Side-chain changes in a nanobody against acyl-CoA-binding protein

The target was acyl-CoA-binding protein (ACBP): MGLKEDFEEHAEKVKSLTKKPSDADLLILYGLFKQATVGPVNTDRPGMFSMKERAKWDAWKAVEAKSKEEAMNDYITKAKQLLEADAAAA

The starting binder was a nanobody (VHH): QVQLVESGGGLVQPGGSLRLSCAASGFTLSDYFMIWVRQAPGKGPEWIAYIYGGNVLYRDDSTKGRFTISRDNAKNTLYLQMTSLKPEDTALYYCARLDLDSGDIEYRGPGTQVTVSS

This is the structural model for those sequences.
């Protein structure tokens, strides 16, 4: 299975997690997903009354130096950790 | 089990200071958006400040000038430093964990009473 296909598979699998990840873990996944699919941040940082959107943007900004391939690999690693923890809790 | 327990409230004179604490257990406090809220008698709940990562947001400039939200990750504890207290600050103060997706309060503590009176 190729890297992109593996990435897409894990992005789909995390939608079925039964235990909700922490806010920090959701933001890590979000940032890596944006870097993997879009590349570096391409929008301005949201205003202060949009704290949720600011946190999402910051998570994306934090990984801007990663190549798309690095972001895919890191996403897969994080997704596997969450899926394994979810299965162990079941 | 998720638990939040506030402390540090009490009776204080106008112009005084208090530091409220919110001890968290059952989760890592820094992994979540955390908020301080107060509710005065006869009024609805009023948010004061949020914290997540290096980001802090205060309700308004008046709150920002007198109140400071912070946390100590090693102690898994959230703080609200209050200065220049006024009778209008009399309220039940509680901390809460927000849900990132909905923005709603997911868990809250029982609160600590702050009474500002001569």
């Amino acid at each position: 299975m190729g890297l992109k296909e593996d990435f897409e598979e894990h992005a789909e699998k995390v939608k079925s997690l039964t235990k909700k990840p922490s806010d920090a873990d959701l933001l890590i996944l979000y940032g890596l997903f944006k870097q993997a699919t879009v590349g570096p941040v391409n929008t301005d940082r949201p205003g202060m009354f949009s704290m949720k959107e600011r946190a999402k943007w910051d998570a994306w900004k934090a990984v801007e130096a990663k190549s798309k391939e690095e972001a895919m690999n890191d996403y897969i690693t994080k997704a596997k950790q969450l899926l394994e923890a979810d299965a162990a809790a079941a | 089990q998720v638990q939040l327990v506030e402390s540090g409230g009490g009776l204080v004179q106008p112009g005084g200071s208090l530091r409220l604490s919110c001890a968290a257990s059952g989760f890592t406090l820094s992994d979540y958006f955390m908020i301080w809220v107060r509710q005065a008698p006869g009024k609805g709940p009023e948010w004061i400040a949020y914290i997540y990562g290096g980001n802090v947001l205060y309700r308004d400039d008046s709150t920002k000038g007198r109140f400071t939200i912070s946390r100590d990750n090693a102690k898994n504890t959230l703080y609200l430093q209050m200065t220049s207290l006024k009778p209008e600050d009399t309220a039940l103060y509680y901390c809460a964990r927000l849900d990132l997706d909905s923005g709603d309060i997911e868990y809250r503590g029982p609160g600590t009473q702050v009474t500002v009176s001569s």

The site on ACBP comprised two largely helical stretches, Lys20 to Leu27 and Arg45 to Asp58, which mixed charged side chains with exposed leucines and methionines. In the starting model, the binder's CDR1 loop lay against target Ser22, Asp23 and Ala24, CDR2 covered the area around target Met48 and Met51, and CDR3 reached target Lys20, Leu26 and Lys52. Numbering is sequential along each chain and follows no antibody scheme.

All structures and outcomes were computed, not measured, so the predicted effects on binding may be mistaken. Each mutant was made from the working design, meaning the best binder up to that point, and compared with it.

1. Tyr32Asn and Asn55Val replaced a CDR1 ring that rested on target Ser22 and Asp23 and a CDR2 amide that hydrogen-bonded to target Arg45 and Asp58. The mutant came out behind in the prediction and could not be placed reliably on ACBP. Valine cannot make the amide's hydrogen bonds, although losing the ring may have mattered as much.

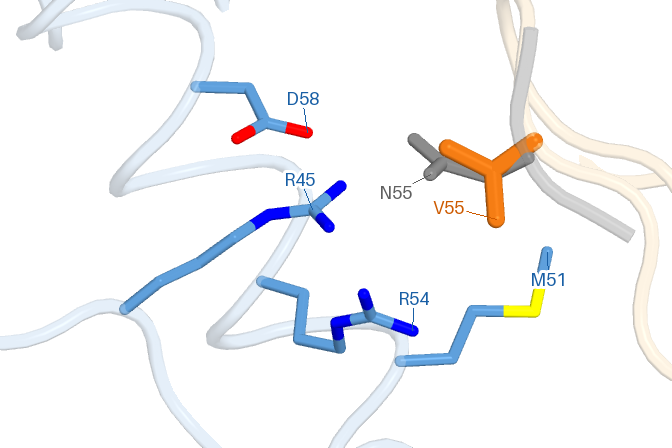
Asn55Val, laid onto the earlier design's pose near target Arg45 and Asp58, with the old side chain gray, the new one orange and target residues blue. In every panel, a dashed line is a polar contact in that particular model; the text counts only contacts that most of the models share.

2. Asp31Lys reversed a charge where the CDR1 backbone hydrogen-bonded to the backbone of target Asp23 and Ala24, while Leu57Ile reshaped a CDR2 contact with target Met48. Predicted binding was weaker. With no trustworthy pose, the effects of charge and shape could not be told apart.

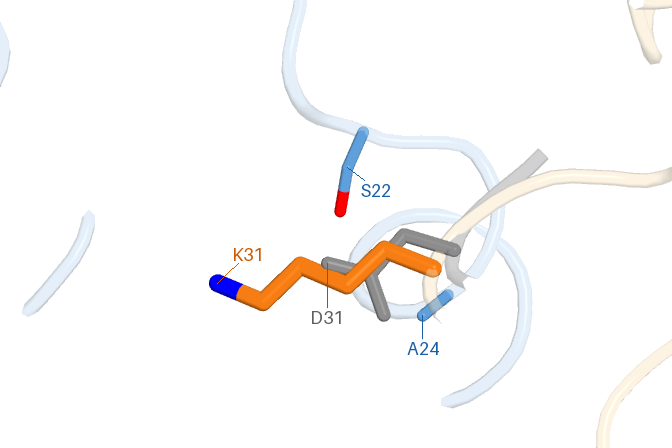
Asp31Lys beside target Ser22 and Ala24.

3. Asp31Gly removed the side chain lying against target Ser22 and Ala24, and Leu98Ile altered a CDR3 residue that only grazed target Asp23. The modelled interface deteriorated, and the binder's position became uncertain. Glycine may have loosened a stretch of backbone used for hydrogen bonding.

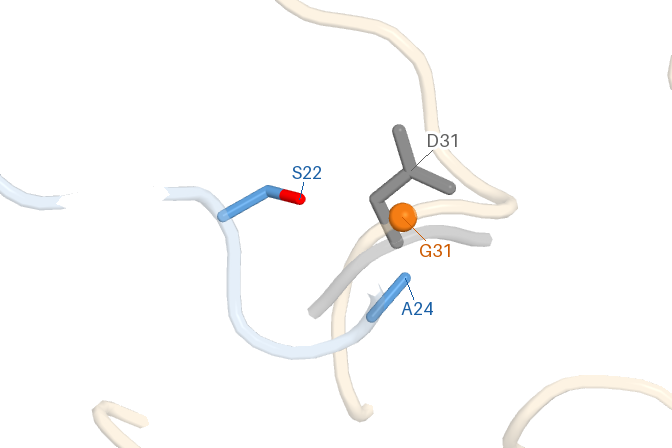
Asp31Gly with target Ser22 and Ala24.

4. Tyr32Arg put a positive charge in place of the ring on target Ser22 and Asp23, and Leu57Phe enlarged the residue touching target Met48. This pair fell behind in the prediction, without a dependable pose. Either a flexible arginine or a bulky phenylalanine could have fitted poorly.

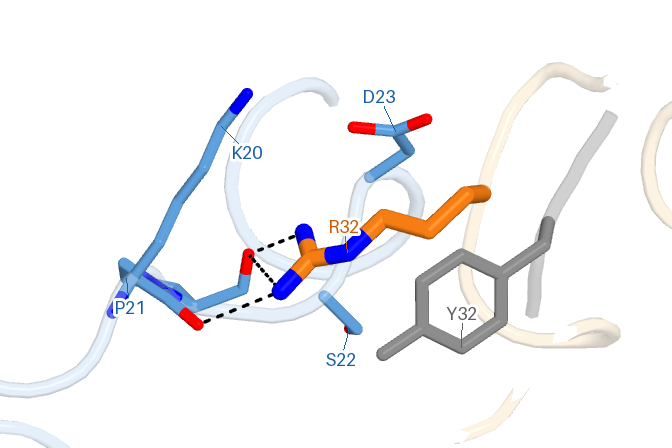
Tyr32Arg alongside target Lys20, Pro21, Ser22 and Asp23.

5. Ile51Tyr changed a CDR2 residue that scarcely reached target Met51, and Asp101Glu lengthened a CDR3 acid whose backbone hydrogen-bonded to target Lys52. Predicted binding was essentially unchanged, and neither mutation was kept. Both new residues made the same contacts as the old, though binder Phe33 lost its packing against target Met51. A marginal position and a conserved charge probably explained the tolerance.

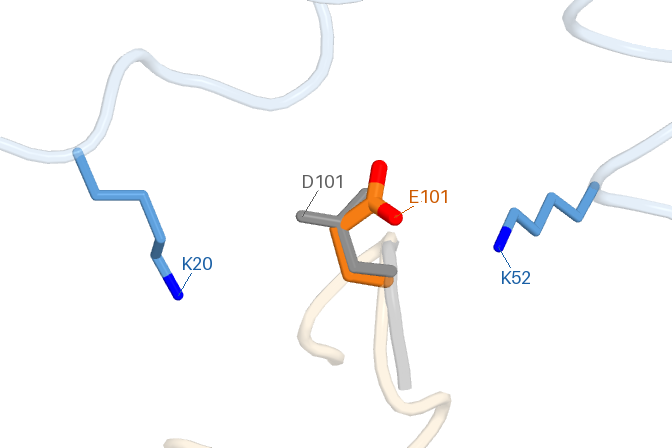
Asp101Glu near target Lys20 and Lys52.

6. Leu57His made the contact with target Met48 more polar, while Asp101Gln neutralized the residue whose backbone bonded to target Lys52. The mutant came out behind in the prediction, with no clear placement. Since glutamate had been tolerated at binder position 101, the missing charge was a suspect, but so was the histidine.

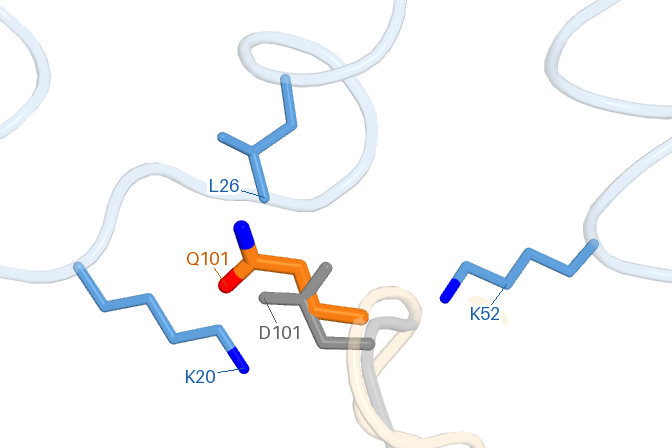
Asp101Gln with target Lys20, Leu26 and Lys52.

7. Asn55Glu put an acid in place of the amide bonded to target Arg45 and Asp58. Leu100Phe enlarged a CDR3 side chain lodged among target Asp23, Leu26, Leu27 and Lys52. The modelled interface improved, and this became the working design. Glu55 formed salt bridges with target Arg45 and Arg54. Phe100 kept the leucine's packing partners and reached target Lys56, though a backbone hydrogen bond to target Asp23 disappeared. Charge pairing and fuller packing were both plausible contributors.

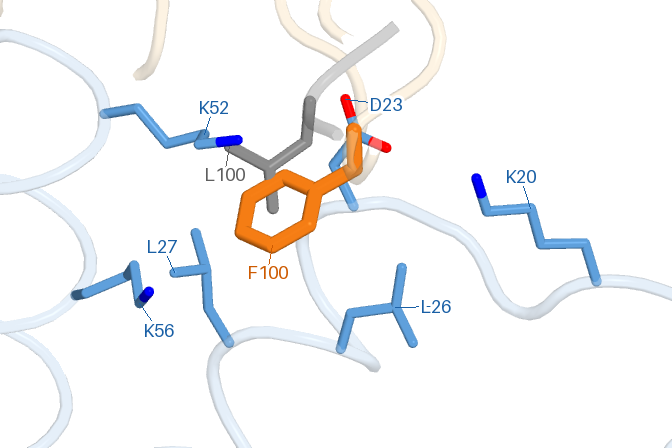
Leu100Phe among target Asp23, Leu26, Leu27, Lys52 and Lys56.

8. Tyr32His changed the ring on target Ser22 and Asp23, Phe33Arg replaced a CDR1 ring touching target Asp23, Leu27, Met51, Lys52 and Ala55, and Glu55Asp shortened the acid paired with the target arginines. Predicted binding was stronger, and all three were carried forward. His32 kept the tyrosine's contacts, and Asp55 kept the salt bridges despite lying near the like charge of target Asp58. Arg33 retained a backbone hydrogen bond to target Asp23 but packed only against target Lys52. Elsewhere, binder Trp47 met target Met51 and binder Leu57 met target Arg54, while binder Asp101 lost a salt bridge to target Lys20. These mixed changes did not clearly explain the gain.

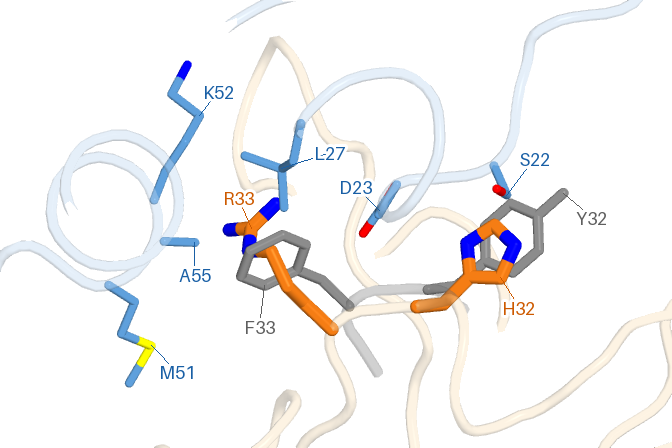
Phe33Arg and Tyr32His facing target Ser22, Asp23, Leu27, Met51 and Lys52.

9. Tyr52Phe removed a hydroxyl from the CDR2 ring on target Leu27 and Ala55, Asp55Trp replaced the partner of target Arg45 and Arg54, and Phe100Glu put an acid where a ring had met target Leu26 and Leu27. The modelled interface deteriorated sharply, leaving no credible pose. Losing salt bridges while pushing a charge against leucines was the likely cost.

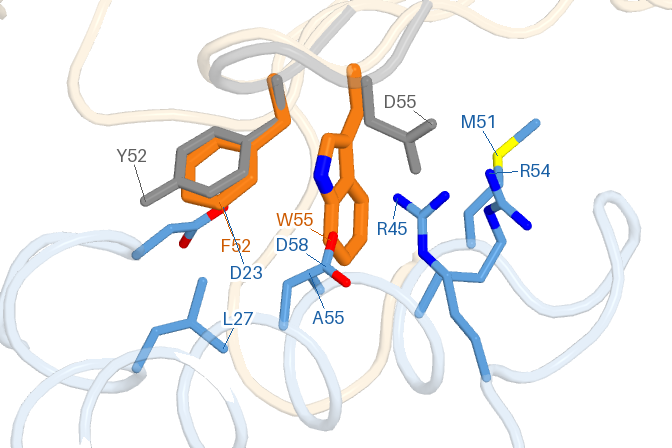
Asp55Trp and Tyr52Phe, laid onto the earlier design's pose, with target Leu27, Arg45, Arg54 and Ala55.

10. Tyr50Ile and Tyr52Ile removed CDR2 rings from target Met51 and from target Leu27 and Ala55, respectively, and Phe100Glu replaced the ring on the target leucines. Predicted binding was far weaker, and no arrangement was convincing. Both mutants carrying Glu100 had now fared badly, consistent with a need for a nonpolar residue there, though neither isolated it.

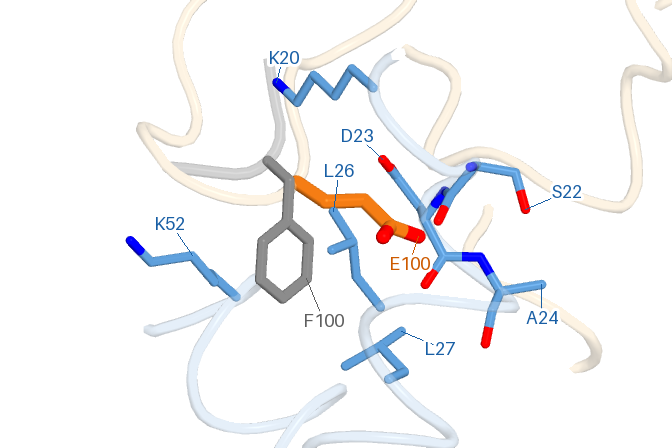
Phe100Glu, laid onto the earlier design's pose, among target Asp23, Leu26, Leu27 and Lys52.

11. Asp31Ser trimmed a residue that touched target Ala24 and paired with the target backbone, while His32Tyr restored the original ring over target Ser22 and Asp23. The mutant came out ahead in the prediction and became the working design. Ser31 kept the backbone bonds without packing against target Ala24, Tyr32 kept the histidine's contacts, and binder Asp101 regained its salt bridge to target Lys20. Removing an acid near target Asp23 may have helped, but the tyrosine could equally have contributed.

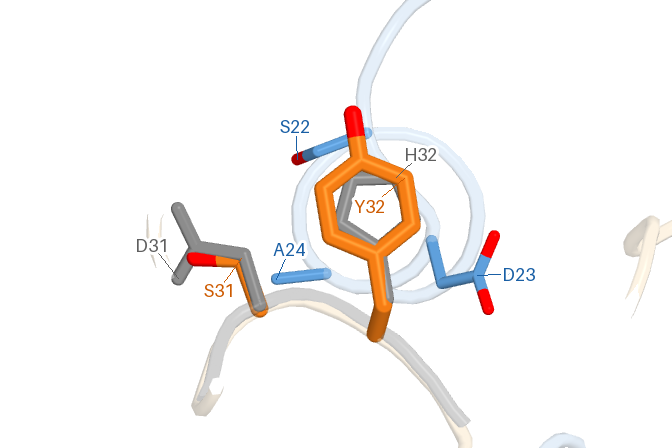
Asp31Ser and His32Tyr against target Ser22, Asp23 and Ala24.

12. Arg33Phe removed an arginine that by now formed a salt bridge with target Asp23 and lay against target Lys52. Leu57Ile moved the branch point of the side chain touching target Met48 and Arg54. Predicted binding was much weaker, and the pose was unresolved. The lost salt bridge offered one explanation, but earlier designs had docked with Phe33, and Ile57 had also accompanied the decline in mutant 2.

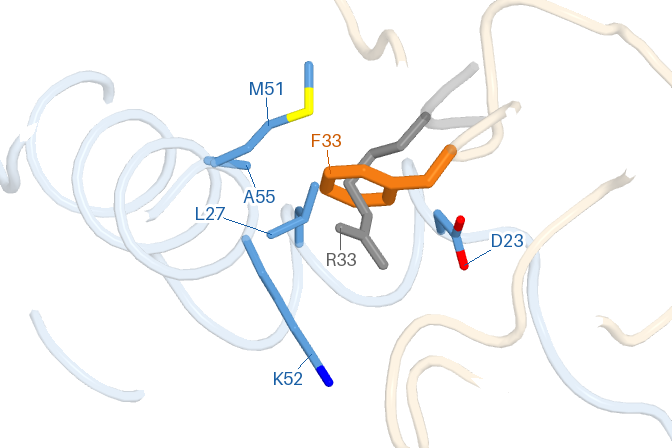
Arg33Phe near target Asp23, Leu27, Met51 and Lys52.

13. Tyr32Phe took the hydroxyl off the ring on target Ser22 and Asp23, and Tyr58Ile changed a CDR2 residue that merely brushed target Met48. In the prediction, this mutant came out behind. Both replacements touched the same target residues as before, so the contacts did not explain the result.

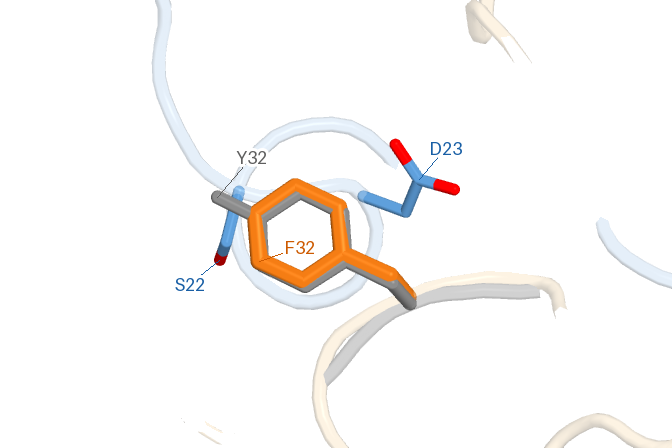
Tyr32Phe over target Ser22 and Asp23.

14. Ser31His enlarged the residue paired with the backbone of target Asp23 and Ala24, and Asp99Tyr replaced a CDR3 acid salt-bridged to target Lys20. The modelled interface deteriorated greatly. His31 kept the backbone bonds and added contact with target Ala24, but Tyr99 hardly reached the lysine. Binder Asp101 also lost its bridge to that lysine, and binder Phe100 stopped packing against target Lys52. The damage therefore seemed to center on CDR3.

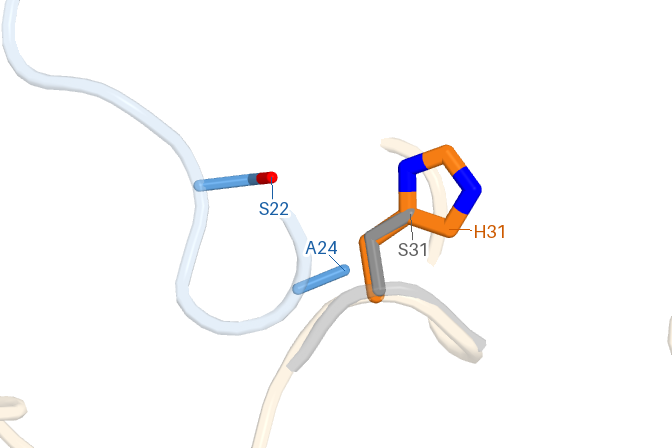
Ser31His beside target Ser22 and Ala24.

15. Tyr32Asp exchanged the ring on target Ser22 and Asp23 for an acid, while Asp55Ser removed the charge facing target Arg45 and Arg54. The mutant finished far behind in the prediction and had no reliable pose. Serine could not replace the salt bridges, and the new aspartate may have been repelled by target Asp23.

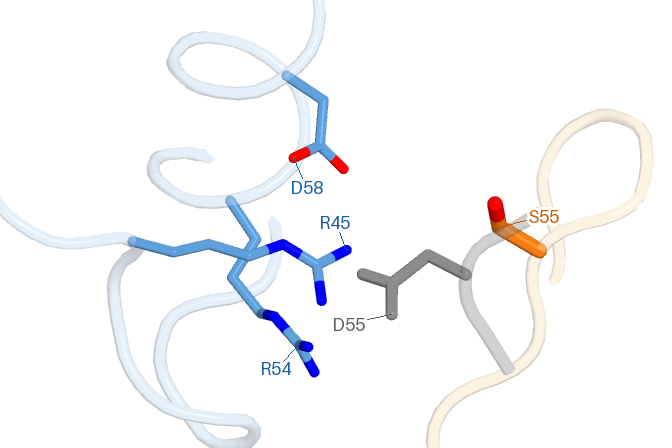
Asp55Ser with target Arg45, Arg54 and Asp58.

16. Arg33Pro replaced a residue that held target Asp23 through both backbone and side chain, and Tyr52Trp enlarged the ring on target Leu27. Predicted binding weakened greatly, with the binder's placement left in doubt. Proline has neither a charge nor a backbone NH, so it probably disrupted the hold on that aspartate, and tryptophan may have added crowding.

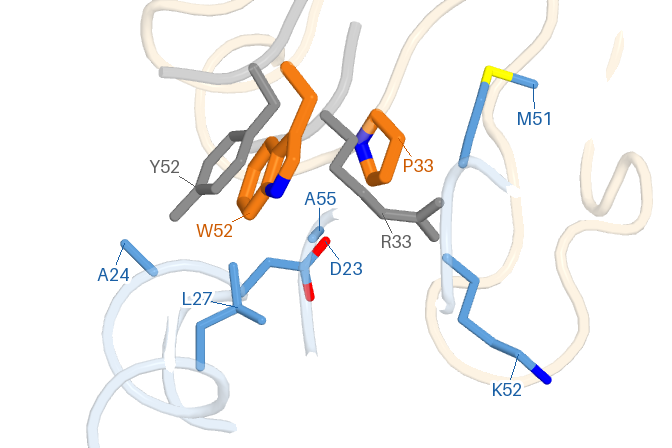
Arg33Pro and Tyr52Trp facing target Asp23, Leu27, Met51 and Lys52.

17. Tyr50Phe removed the hydroxyl from the ring against target Met51, and Asp55Trp substituted a large neutral ring for the acid at target Arg45 and Arg54. The modelled interface deteriorated severely, and no pose could be trusted. As in mutant 9, the tryptophan was a likely cause, though a role for the hydroxyl remained possible.

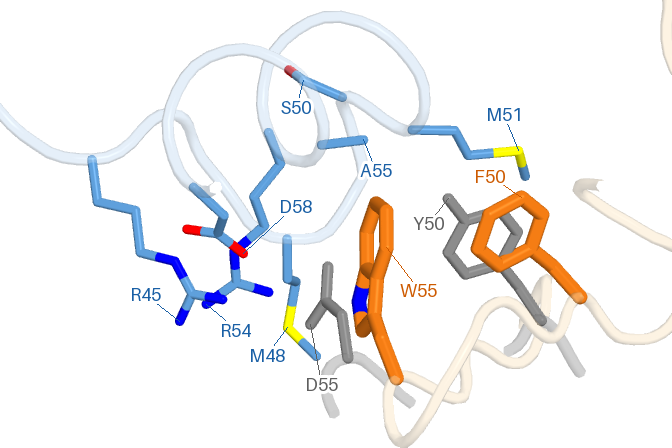
Asp55Trp and Tyr50Phe near target Arg45, Met48, Met51 and Arg54.

18. Asp55Asn and Asp101Asn turned acids into amides of similar size, the first at target Arg45 and Arg54 and the second at target Lys20. The mutant came out far behind in the prediction, without a well-defined pose. Because shape changed so little, this pointed to charge being important at one or both positions.

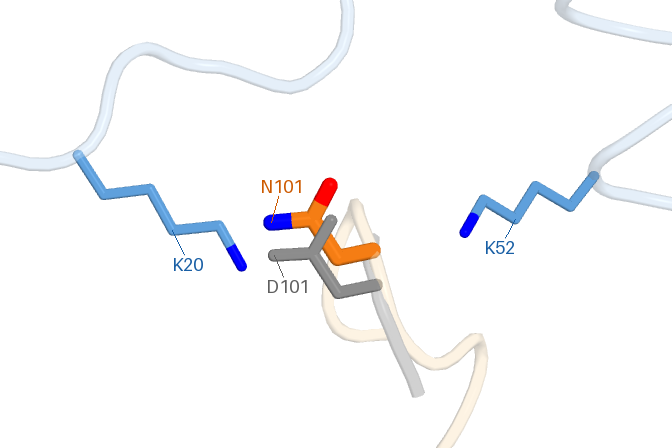
Asp101Asn, laid onto the earlier design's pose, with target Lys20 and Lys52.

19. Ser31Asp returned an acid to the residue bonded to the backbone of target Asp23 and Ala24, and Asp101Tyr replaced an acid bridged to target Lys20. Predicted binding was far weaker. Asp31 kept the backbone bonds and touched target Ala24. Tyr101 lay against target Lys20 and Leu26 and kept the backbone bond to target Lys52, while binder Glu106 picked up a salt bridge to target Lys20. These contacts apparently did not make up for losing one acid, adding the other, or both.

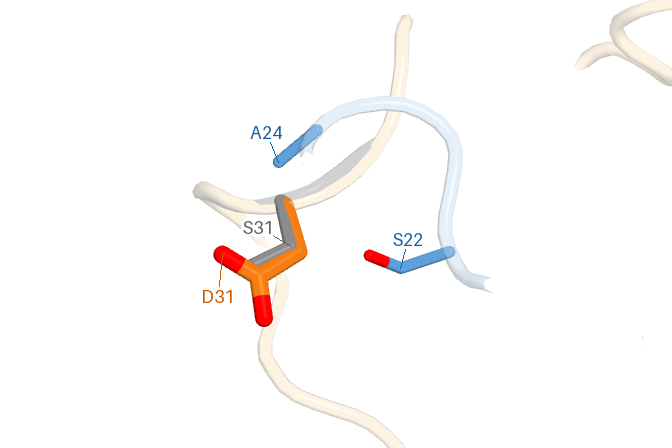
Ser31Asp next to target Ser22 and Ala24.

The best design of the series was mutant 11, which differed from the start by Asp31Ser, Phe33Arg, Asn55Asp and Leu100Phe. It came out far ahead of the start in the prediction, with a confidently modelled interface.

Its sequence was: QVQLVESGGGLVQPGGSLRLSCAASGFTLSSYRMIWVRQAPGKGPEWIAYIYGGDVLYRDDSTKGRFTISRDNAKNTLYLQMTSLKPEDTALYYCARLDFDSGDIEYRGPGTQVTVSS

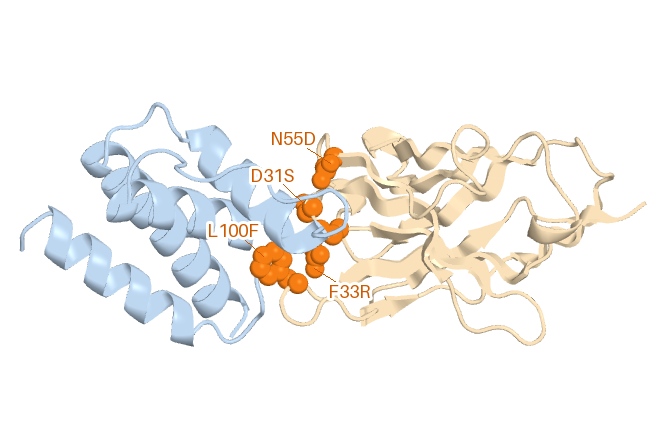
The whole final complex, with ACBP pale blue, the binder pale orange and the side chains that differ from the start as orange spheres.

Because mutations always came in groups, the preferences at single positions were inferences. The predictions most consistently favored binder acids facing ACBP's basic residues: aspartate or glutamate at position 55 for target Arg45 and Arg54, and acids at 99 and 101 for target Lys20. Between these charged patches they favored nonpolar packing, with binder Phe100 on target Leu26 and Leu27, binder Tyr52 on target Leu27, binder Tyr50 and framework Trp47 on target Met51, and binder Leu57 on target Met48. In CDR1, the favored combination was a small, neutral Ser31 pairing with the target backbone, Tyr32 covering target Ser22 and Asp23, and Arg33 engaging that same aspartate.

The predictions went against mutants that neutralized binder positions 55, 99 or 101, put an acid at 100 or proline at 33, gave up the ring at 32, or replaced Leu57. An aromatic ring was favored where it met the target's leucines, and disfavored where it displaced a salt bridge.